Redesigning a nanobody against a cold shock domain protein

The target is a cold shock domain-containing protein from an Acidimicrobiales bacterium, possibly just one domain of it: MAGGTGRVEVWHPDEGWGVIVADGAPGPIWAHLSVIEGSSYRPLDVDDLVDVEWEPASQDDFDLRATWVRPTTPRPEERAP

The starting nanobody, numbered sequentially along its chain: QVQLQESGGGLVQAGGSLRLSCTYSGQTVLIKWMGWFRQAPGKERETVATIKFRDDSTQYADAVKGRFTISRDNAKDTVYLEMNSLKPEDTAVYYCASKLYGSRSSNYLNWGQGTQVTVSS

Folding the sequences together gives this model.
């Protein structure tokens, strides 16, 4: 399992997935909300910093899928859904 | 989103050469591939050449193989189309386009504004 630090590039809250760009990854990583540590209690947002692990996969037109995501950016203020 | 800006079009004599440039900006880490397309008056827009960003692999329309070269310079955020041995049938508006990872179904490609290439005999 490959891993590194990354940043959320895109997040689709209505569909529960997004795209992470990570150090050491050969391309963008498709990430589903189900792999976020702490579940949906702390949803991701664009520009959040994360730790991420990924695997090769065919997900939509992506070549990489996240297997685990841990948000690392503190959020002193968030808008409610 | 990715913004694209073409340049380098113009008038050139048959047998001549021209290089088109397409600068890209925005969420460029999401670019899967870019390409050049062209549309002559009264004809449908057609693919000319594409380049995949992961490995720089290229594909070309049969009509331009051996004459045109697509390339990119990552340091300048620019994709080029070098056009050699130009023919009058290459006359068209040339468009730069990008395909992004995770594109929504209603908008599969991002397009530039186009640049005119006119090849006189």
């Amino acid at each position: 399992m490959a891993g590194g630090t990354g940043r959320v590039e895109v997040w689709h809250p209505d569909e529960g997935w997004g795209v992470i760009v990570a150090d050491g990854a050969p391309g963008p990583i498709w990430a589903h909300l189900s792999v976020i540590e702490g579940s949906s209690y702390r949803p991701l947002d664009v520009d959040d910093l994360v730790d991420v692990e990924w695997e090769p996969a065919s997900q939509d037109d992506f070549d990489l899928r996240a297997t685990w995501v841990r948000p690392t950016t503190p959020r002193p203020e968030e808008r409610a859904p | 989103q990715v913004q694209l800006q073409e340049s380098g079009g113009g008038l050139v004599q048959a047998g001549g050469s021209l290089r088109l440039s397409c600068t890209y900006s925005g969420q460029t880490v999401l670019i899967k591939w870019m390409g050049w397309f062209r549309q002559a008056p009264g004809k449908e827009r057609e693919t000319v050449a594409t380049i995949k960003f992961r490995d720089d692999s290229t594909q070309y329309a049969d009509a331009v193989k051996g004459r045109f070269t697509i390339s990119r310079d990552n340091a300048k955020d620019t994709v080029y189309l070098e056009m050699n041995s130009l023919k009058p049938e290459d006359t068209a508006v040339y468009y730069c386009a990008s395909k992004l990872y995770g594109s929504r179904s209603s908008n599969y490609l991002n397009w530039g504004q186009g640049t005119q290439v006119t090849v006189s005999s």

All structures and binding effects described here come from computation, and none has been measured.

1. What happens when the nanobody's lysine 32 changes to proline and its leucine 100 to phenylalanine? The modelled interaction gets weaker, with no reliable placement on the target. Lys32, in the CDR1 loop, hydrogen bonds to the backbone of target Asp61, which Leu100 in CDR3 only grazes. Proline cannot donate that bond and restricts the loop, a plausible cost. The starting sequence remains the working design.

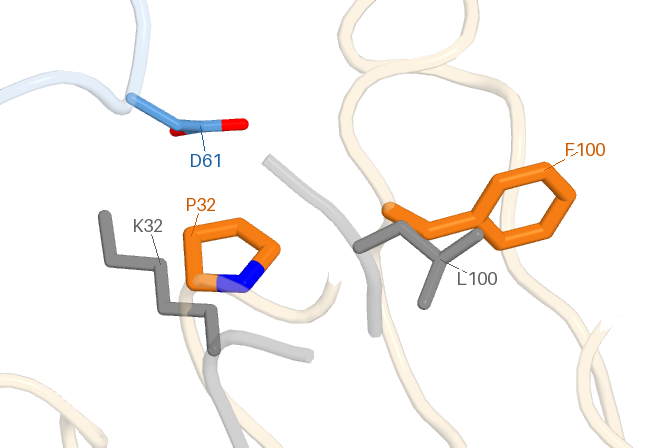
Lysine 32 to proline and leucine 100 to phenylalanine near target Asp61, with old side chains gray, new ones orange and target residues blue. Here and below, any dashes link polar atoms that lie close in one sampled model; the text goes by what most predictions agree on, which may be fewer bonds.

2. How does the nanobody fare with tyrosine 101 to glycine and arginine 104 to lysine, both in CDR3? It is expected to be a weaker binder, and its position becomes uncertain. Tyr101 lies against target Pro28 and Phe62, while Arg104 forms a salt bridge with target Glu15. Lysine keeps the positive charge, but glycine removes the whole ring, making it the likelier culprit.

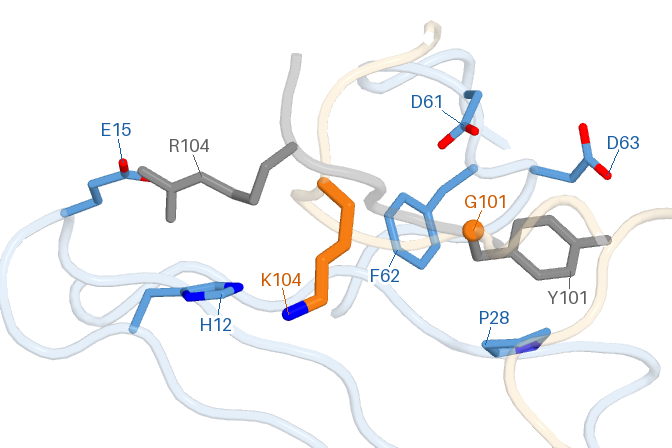
Tyrosine 101 to glycine and arginine 104 to lysine, laid onto the earlier pose near target Glu15, Pro28 and Phe62.

3. What about tyrosine 101 to valine with glycine 102 to arginine? This variant gives a weaker modelled interaction and no trustworthy arrangement. Valine offers target Pro28 and Phe62 less surface than tyrosine. Gly102 hydrogen bonds through its backbone to target Asp61, and adding a long side chain could disturb that close approach.

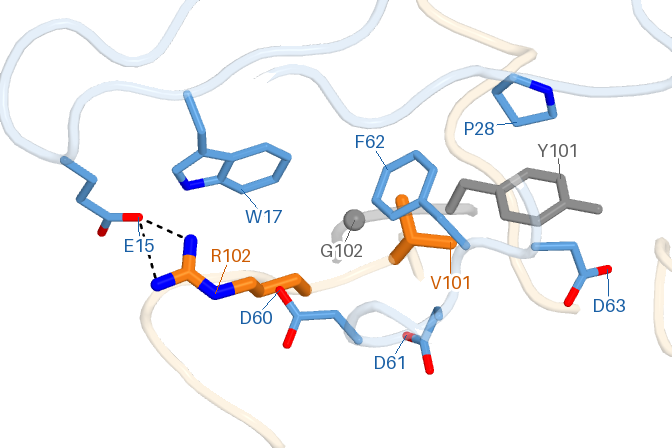
Tyrosine 101 to valine and glycine 102 to arginine near target Pro28, Asp61 and Phe62.

4. What follows from glutamine 27 to tyrosine in CDR1 and arginine 54 to threonine in CDR2? A weaker binder is expected, and the complex is poorly defined. Gln27 hydrogen bonds to both the backbone and side chain of target Glu9, a pattern tyrosine may struggle to copy. Arg54 only brushes target Asp63, though threonine also gives up a positive charge beside that acid.

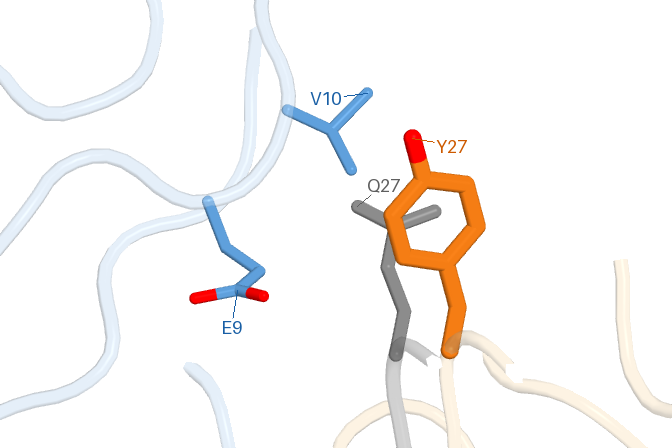
Glutamine 27 to tyrosine beside target Glu9 and Val10.

5. Where do leucine 30 to tyrosine and tyrosine 101 to threonine lead? The modelled interaction weakens, leaving no dependable docking position. Leu30 in CDR1 rests on target Glu9, Val19 and Pro28, and Tyr101 meets that same proline. Adding bulk at one position while removing it at the other may spoil their shared fit.

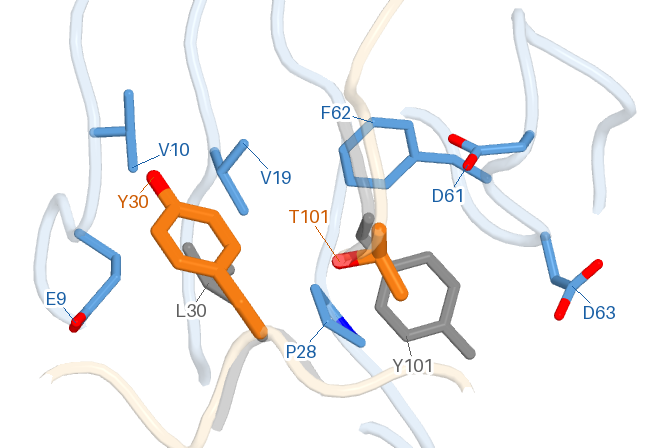
Leucine 30 to tyrosine and tyrosine 101 to threonine, laid onto the earlier pose near target Glu9, Val19, Pro28 and Phe62.

6. What is the effect of lysine 32 to tryptophan with arginine 54 to proline? The variant is expected to bind more weakly and cannot be placed with confidence. The original residues sit by target Asp61 and Asp63, respectively. Both substitutions remove positive charge near this acidic loop, and tryptophan's bulk or proline's rigidity could add to the cost.

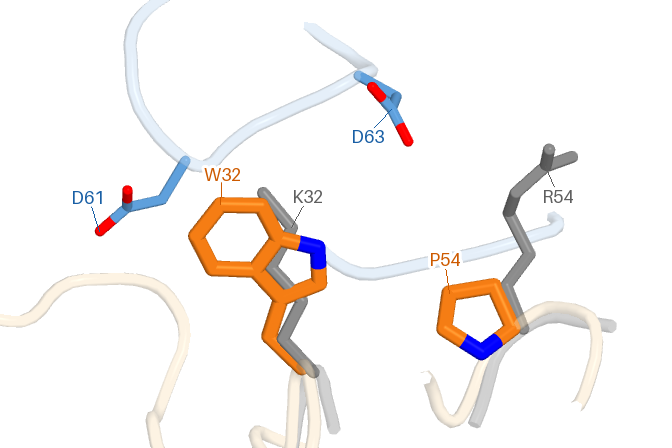
Lysine 32 to tryptophan and arginine 54 to proline near target Asp61 and Asp63.

7. How do leucine 30 to valine and arginine 104 to tyrosine play out? They weaken the modelled interaction, and the binding geometry is unresolved. The shorter valine may not span target Glu9, Val19 and Pro28 as leucine does, and neutral tyrosine cannot replace the salt bridge to target Glu15.

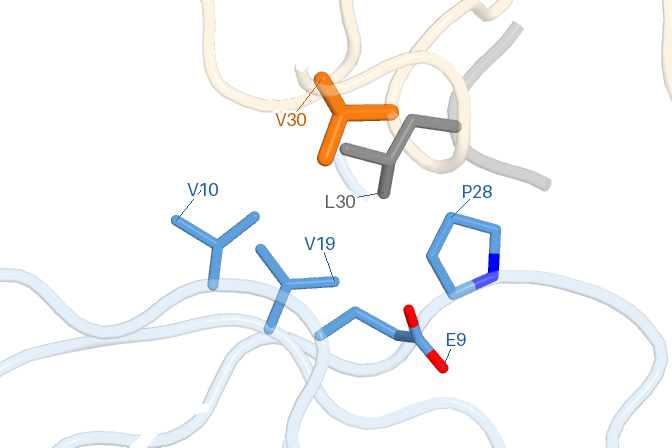
Leucine 30 to valine near target Glu9, Val19 and Pro28.

8. What comes of valine 29 to leucine and glycine 102 to aspartate? The expected result is a weaker binder with an uncertain placement. Val29 in CDR1 sits against target Glu9 and Val21, where leucine may be too large. Aspartate puts a negative charge where the nanobody's backbone meets target Asp61, so repulsion is another possibility.

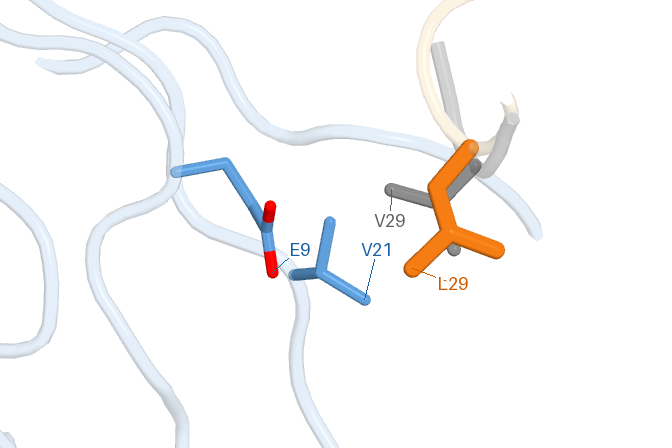
Valine 29 to leucine beside target Glu9 and Val21.

9. And valine 29 to alanine with serine 103 to glutamate? The modelled interaction gets stronger, and this variant becomes the working design. Ala29 keeps the contact with target Val21 but leaves Glu9. In CDR3, Glu103 grazes target Trp17, whereas serine had no consistent partner. Elsewhere, Gly102 gains a backbone hydrogen bond to target His12, and Arg104 settles against His12 and adds a salt bridge to target Asp14. Lys32 loses its bond to the target's Asp61 backbone. These shifts suggest the nanobody sits a little differently, though neither substitution can be credited alone.

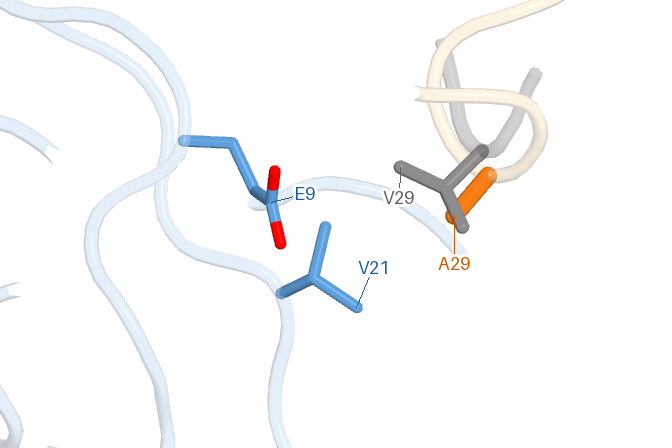
Valine 29 to alanine beside target Glu9 and Val21.

10. What if alanine 29 returns to valine while tyrosine 101 changes to isoleucine? This is expected to be a much weaker binder, with no credible pose. Valine may crowd target Val21 in the adjusted interface, and isoleucine lacks the flat ring that covers target Pro28 and Phe62. The working design keeps Ala29 and Tyr101.

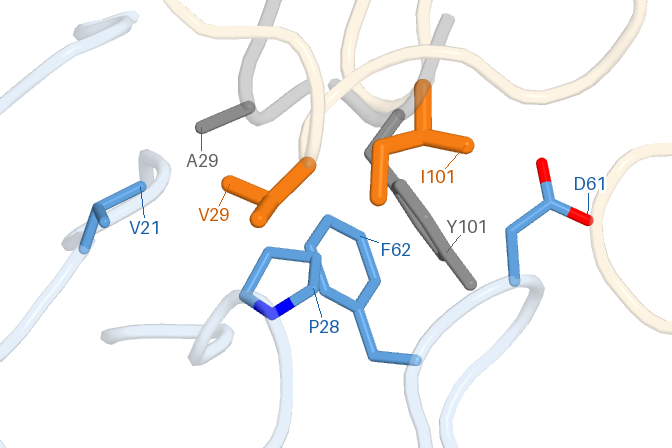
Alanine 29 to valine and tyrosine 101 to isoleucine near target Val21, Pro28 and Phe62.

11. How does leucine 30 to isoleucine combine with arginine 104 to lysine? The pair is expected to make a stronger binder, and both substitutions enter the working design. Leu30 had come to rest only on target Glu9, whereas Ile30 also reaches Pro28. Lys104 still lies against target His12 and pairs with Asp14, but loses arginine's hydrogen bond to His12 and salt bridge to Glu15. Better packing by isoleucine may outweigh those losses. Lysine also appeared in variant 2, so the outcome depends on what accompanies it.

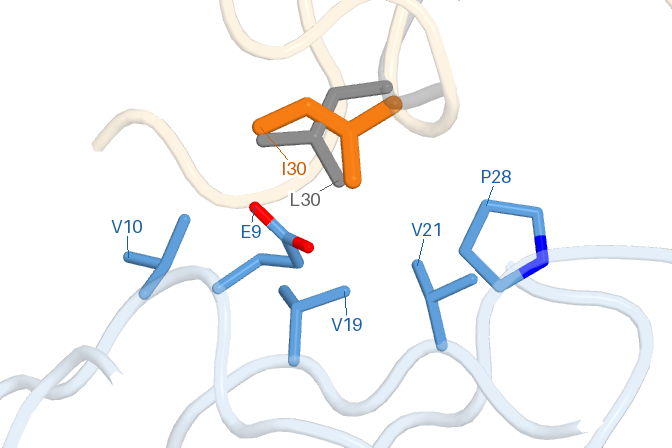
Leucine 30 to isoleucine near target Glu9, Val19 and Pro28.

12. What do lysine 32 to asparagine and tyrosine 101 to valine do? The modelled interaction becomes weaker. In the working design, Lys32 now forms a salt bridge with target Asp61, which the shorter, neutral asparagine hardly reaches. Val101 still meets target Pro28 and Phe62. The lost charge pair is the clearest explanation, although valine's smaller surface may contribute.

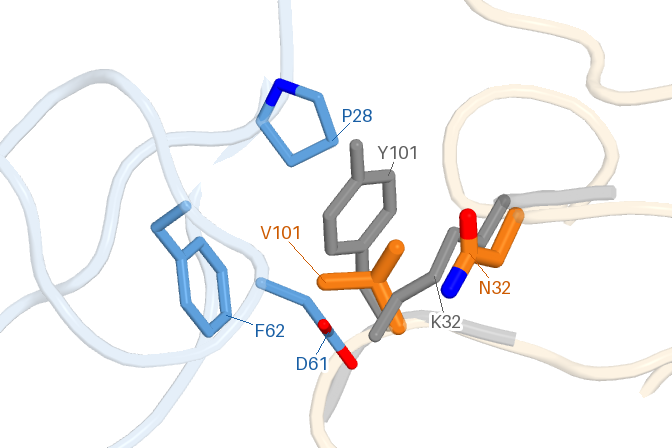
Lysine 32 to asparagine and tyrosine 101 to valine near target Pro28, Asp61 and Phe62.

13. How does the design respond to alanine 29 to phenylalanine and tyrosine 101 to histidine? Its modelled interaction gets far weaker, and no convincing complex emerges. Phenylalanine puts a large ring where a methyl group meets target Val21, which could cause crowding. Histidine is aromatic, but smaller and more polar than tyrosine, and may suit target Pro28 and Phe62 less well.

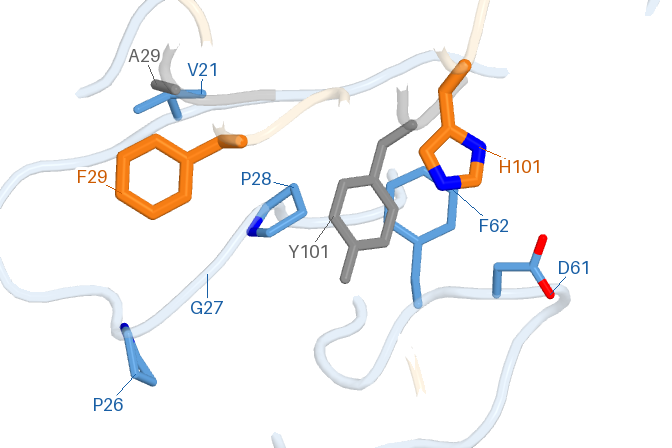
Alanine 29 to phenylalanine and tyrosine 101 to histidine near target Val21, Pro28 and Phe62.

14. What about isoleucine 30 to methionine together with lysine 32 to valine? The variant is expected to be a weaker binder. Met30 keeps target Glu9 but trades Pro28 for Val19, and Val32 touches target Asp61 without a salt bridge. The nanobody's Lys99 takes over that bridge, and Tyr101 also contacts Asp61. However, Gln27 loses its bond to the target's Glu9 backbone and Ala29 leaves target Val21, suggesting that CDR1 is less well seated.

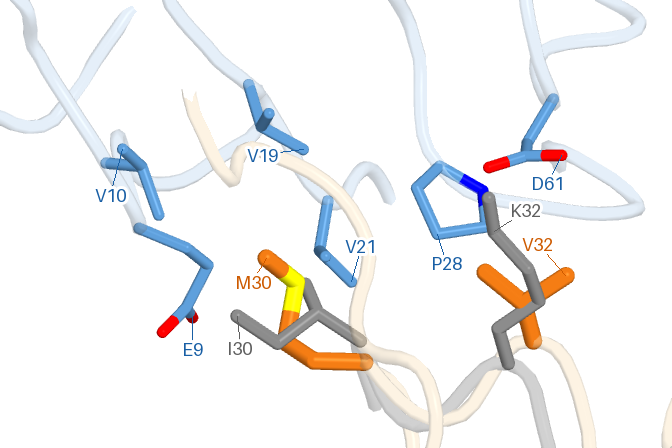
Isoleucine 30 to methionine and lysine 32 to valine near target Glu9, Val19, Pro28 and Asp61.

15. Where do glutamine 27 to asparagine and tyrosine 101 to arginine leave the nanobody? It is expected to bind far more weakly, and its orientation is unclear. Asparagine keeps the amide but is one carbon shorter, perhaps too short to bond with target Glu9. Arginine brings a charge to the nonpolar surface of target Pro28 and Phe62.

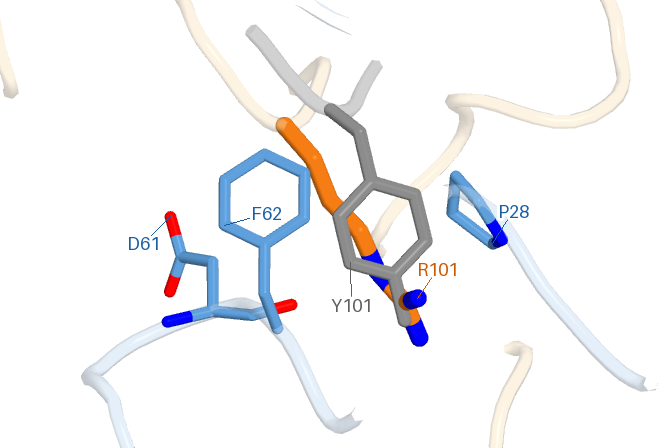
Tyrosine 101 to arginine near target Pro28, Asp61 and Phe62.

16. What results from arginine 54 to lysine and tyrosine 108 to glutamate? The modelled interaction strengthens, and both substitutions join the working design. Arg54 has by now formed a salt bridge with target Asp63, and lysine preserves it. Position 108, in CDR3, has no consistent target partner before or after. The contacts therefore do not explain the gain.

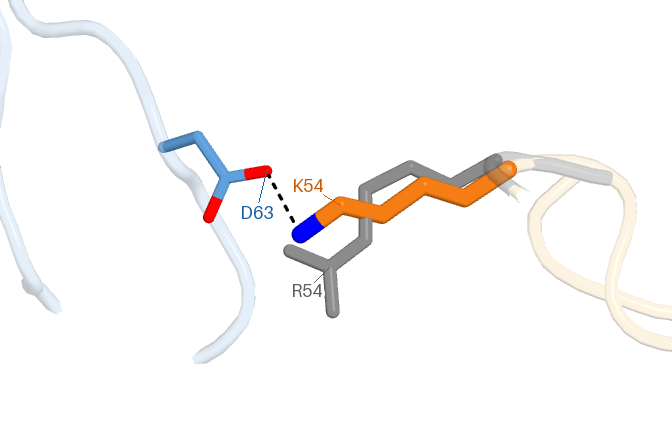
Arginine 54 to lysine beside target Asp63.

17. How do alanine 29 to serine and tyrosine 101 to leucine compare with the working design? A much weaker binder is expected. Yet Ser29 still meets target Val21, and Leu101 touches target Pro28, Asp61 and Phe62, just as Tyr101 now does. The contacts alone do not account for the drop. A hydroxyl beside nonpolar Val21 or the missing aromatic ring might.

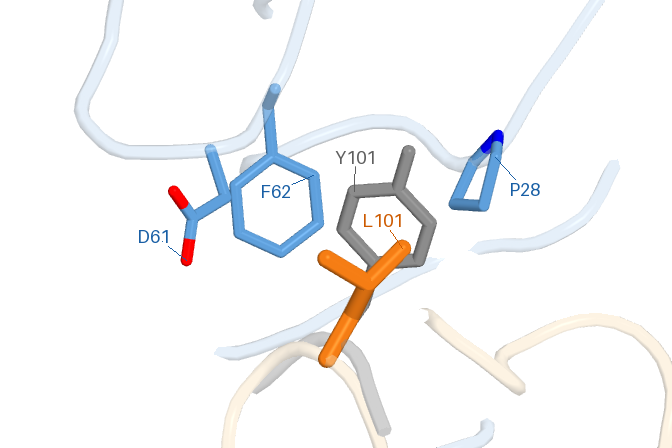
Tyrosine 101 to leucine near target Pro28, Asp61 and Phe62.

18. What happens with tyrosine 101 to glutamine and lysine 104 to leucine? The modelled interaction is much weaker. Gln101 hydrogen bonds to the backbone of target Asp61 and keeps Phe62, but loses Pro28. Leu104 rests on target His12 and Glu15 and cannot form the salt bridge to Asp14. The new contacts apparently fail to make up for the lost ring and charge.

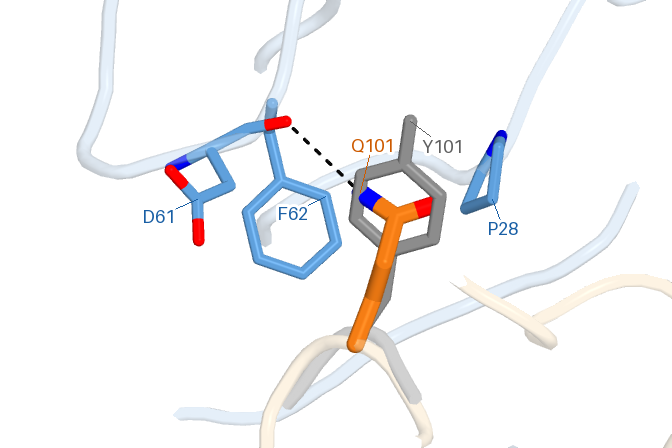
Tyrosine 101 to glutamine near target Pro28, Asp61 and Phe62.

19. What is the effect of glutamine 27 to valine with lysine 104 to tyrosine? This variant is expected to be a far weaker binder, with no reliable fit to the target. Valine's side chain cannot hydrogen bond to target Glu9, and tyrosine has no positive charge for target Asp14. Either loss could be responsible.

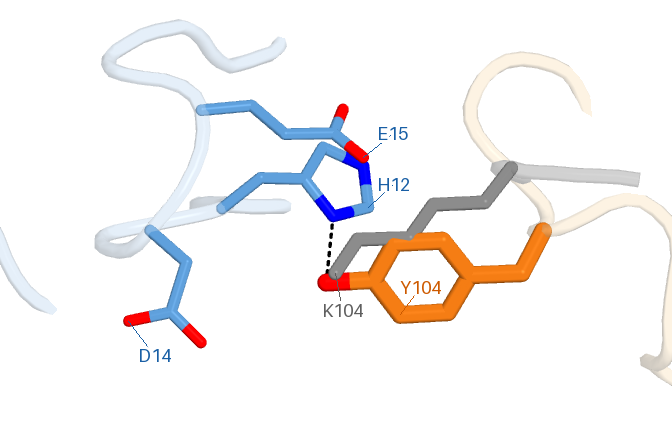
Lysine 104 to tyrosine near target His12, Asp14 and Glu15.

The best design overall is variant 16, which carries Ala29, Ile30, Lys54, Glu103, Lys104 and Glu108. Its interface is predicted with confidence, and it is expected to be a much stronger binder than the starting nanobody.

Its sequence is: QVQLQESGGGLVQAGGSLRLSCTYSGQTAIIKWMGWFRQAPGKERETVATIKFKDDSTQYADAVKGRFTISRDNAKDTVYLEMNSLKPEDTAVYYCASKLYGEKSSNELNWGQGTQVTVSS

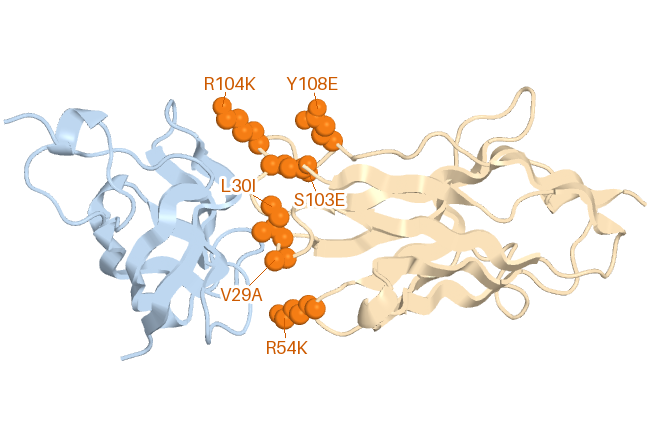
The whole final complex, with the target pale blue, the nanobody pale orange and side chains that differ from the start shown as orange spheres.

What does this target want from a binder? Substitutions always came in pairs, so preferences at single positions are inferences. The predictions favor a close fit from CDR1: glutamine at 27 to hydrogen bond with target Glu9, a small nonpolar alanine at 29 against Val21, and isoleucine at 30 across Glu9 and Pro28. In CDR3 they favor tyrosine at 101, covering target Pro28, Asp61 and Phe62, and glycine at 102, whose backbone bonds to His12.

They also favor positive charges facing the target's acidic loops, with the nanobody's Lys32 at Asp61, Lys54 at Asp63 and Lys104 at Asp14. The glutamates at 103 and 108 arrived in improved variants but have no clear interface role.

The changes to avoid are bulk at 29, a side chain at 102, loss of those positive charges, and replacement of Gln27 or Tyr101. Every variant without that tyrosine is predicted to bind more weakly, even when its replacement touches the same target residues.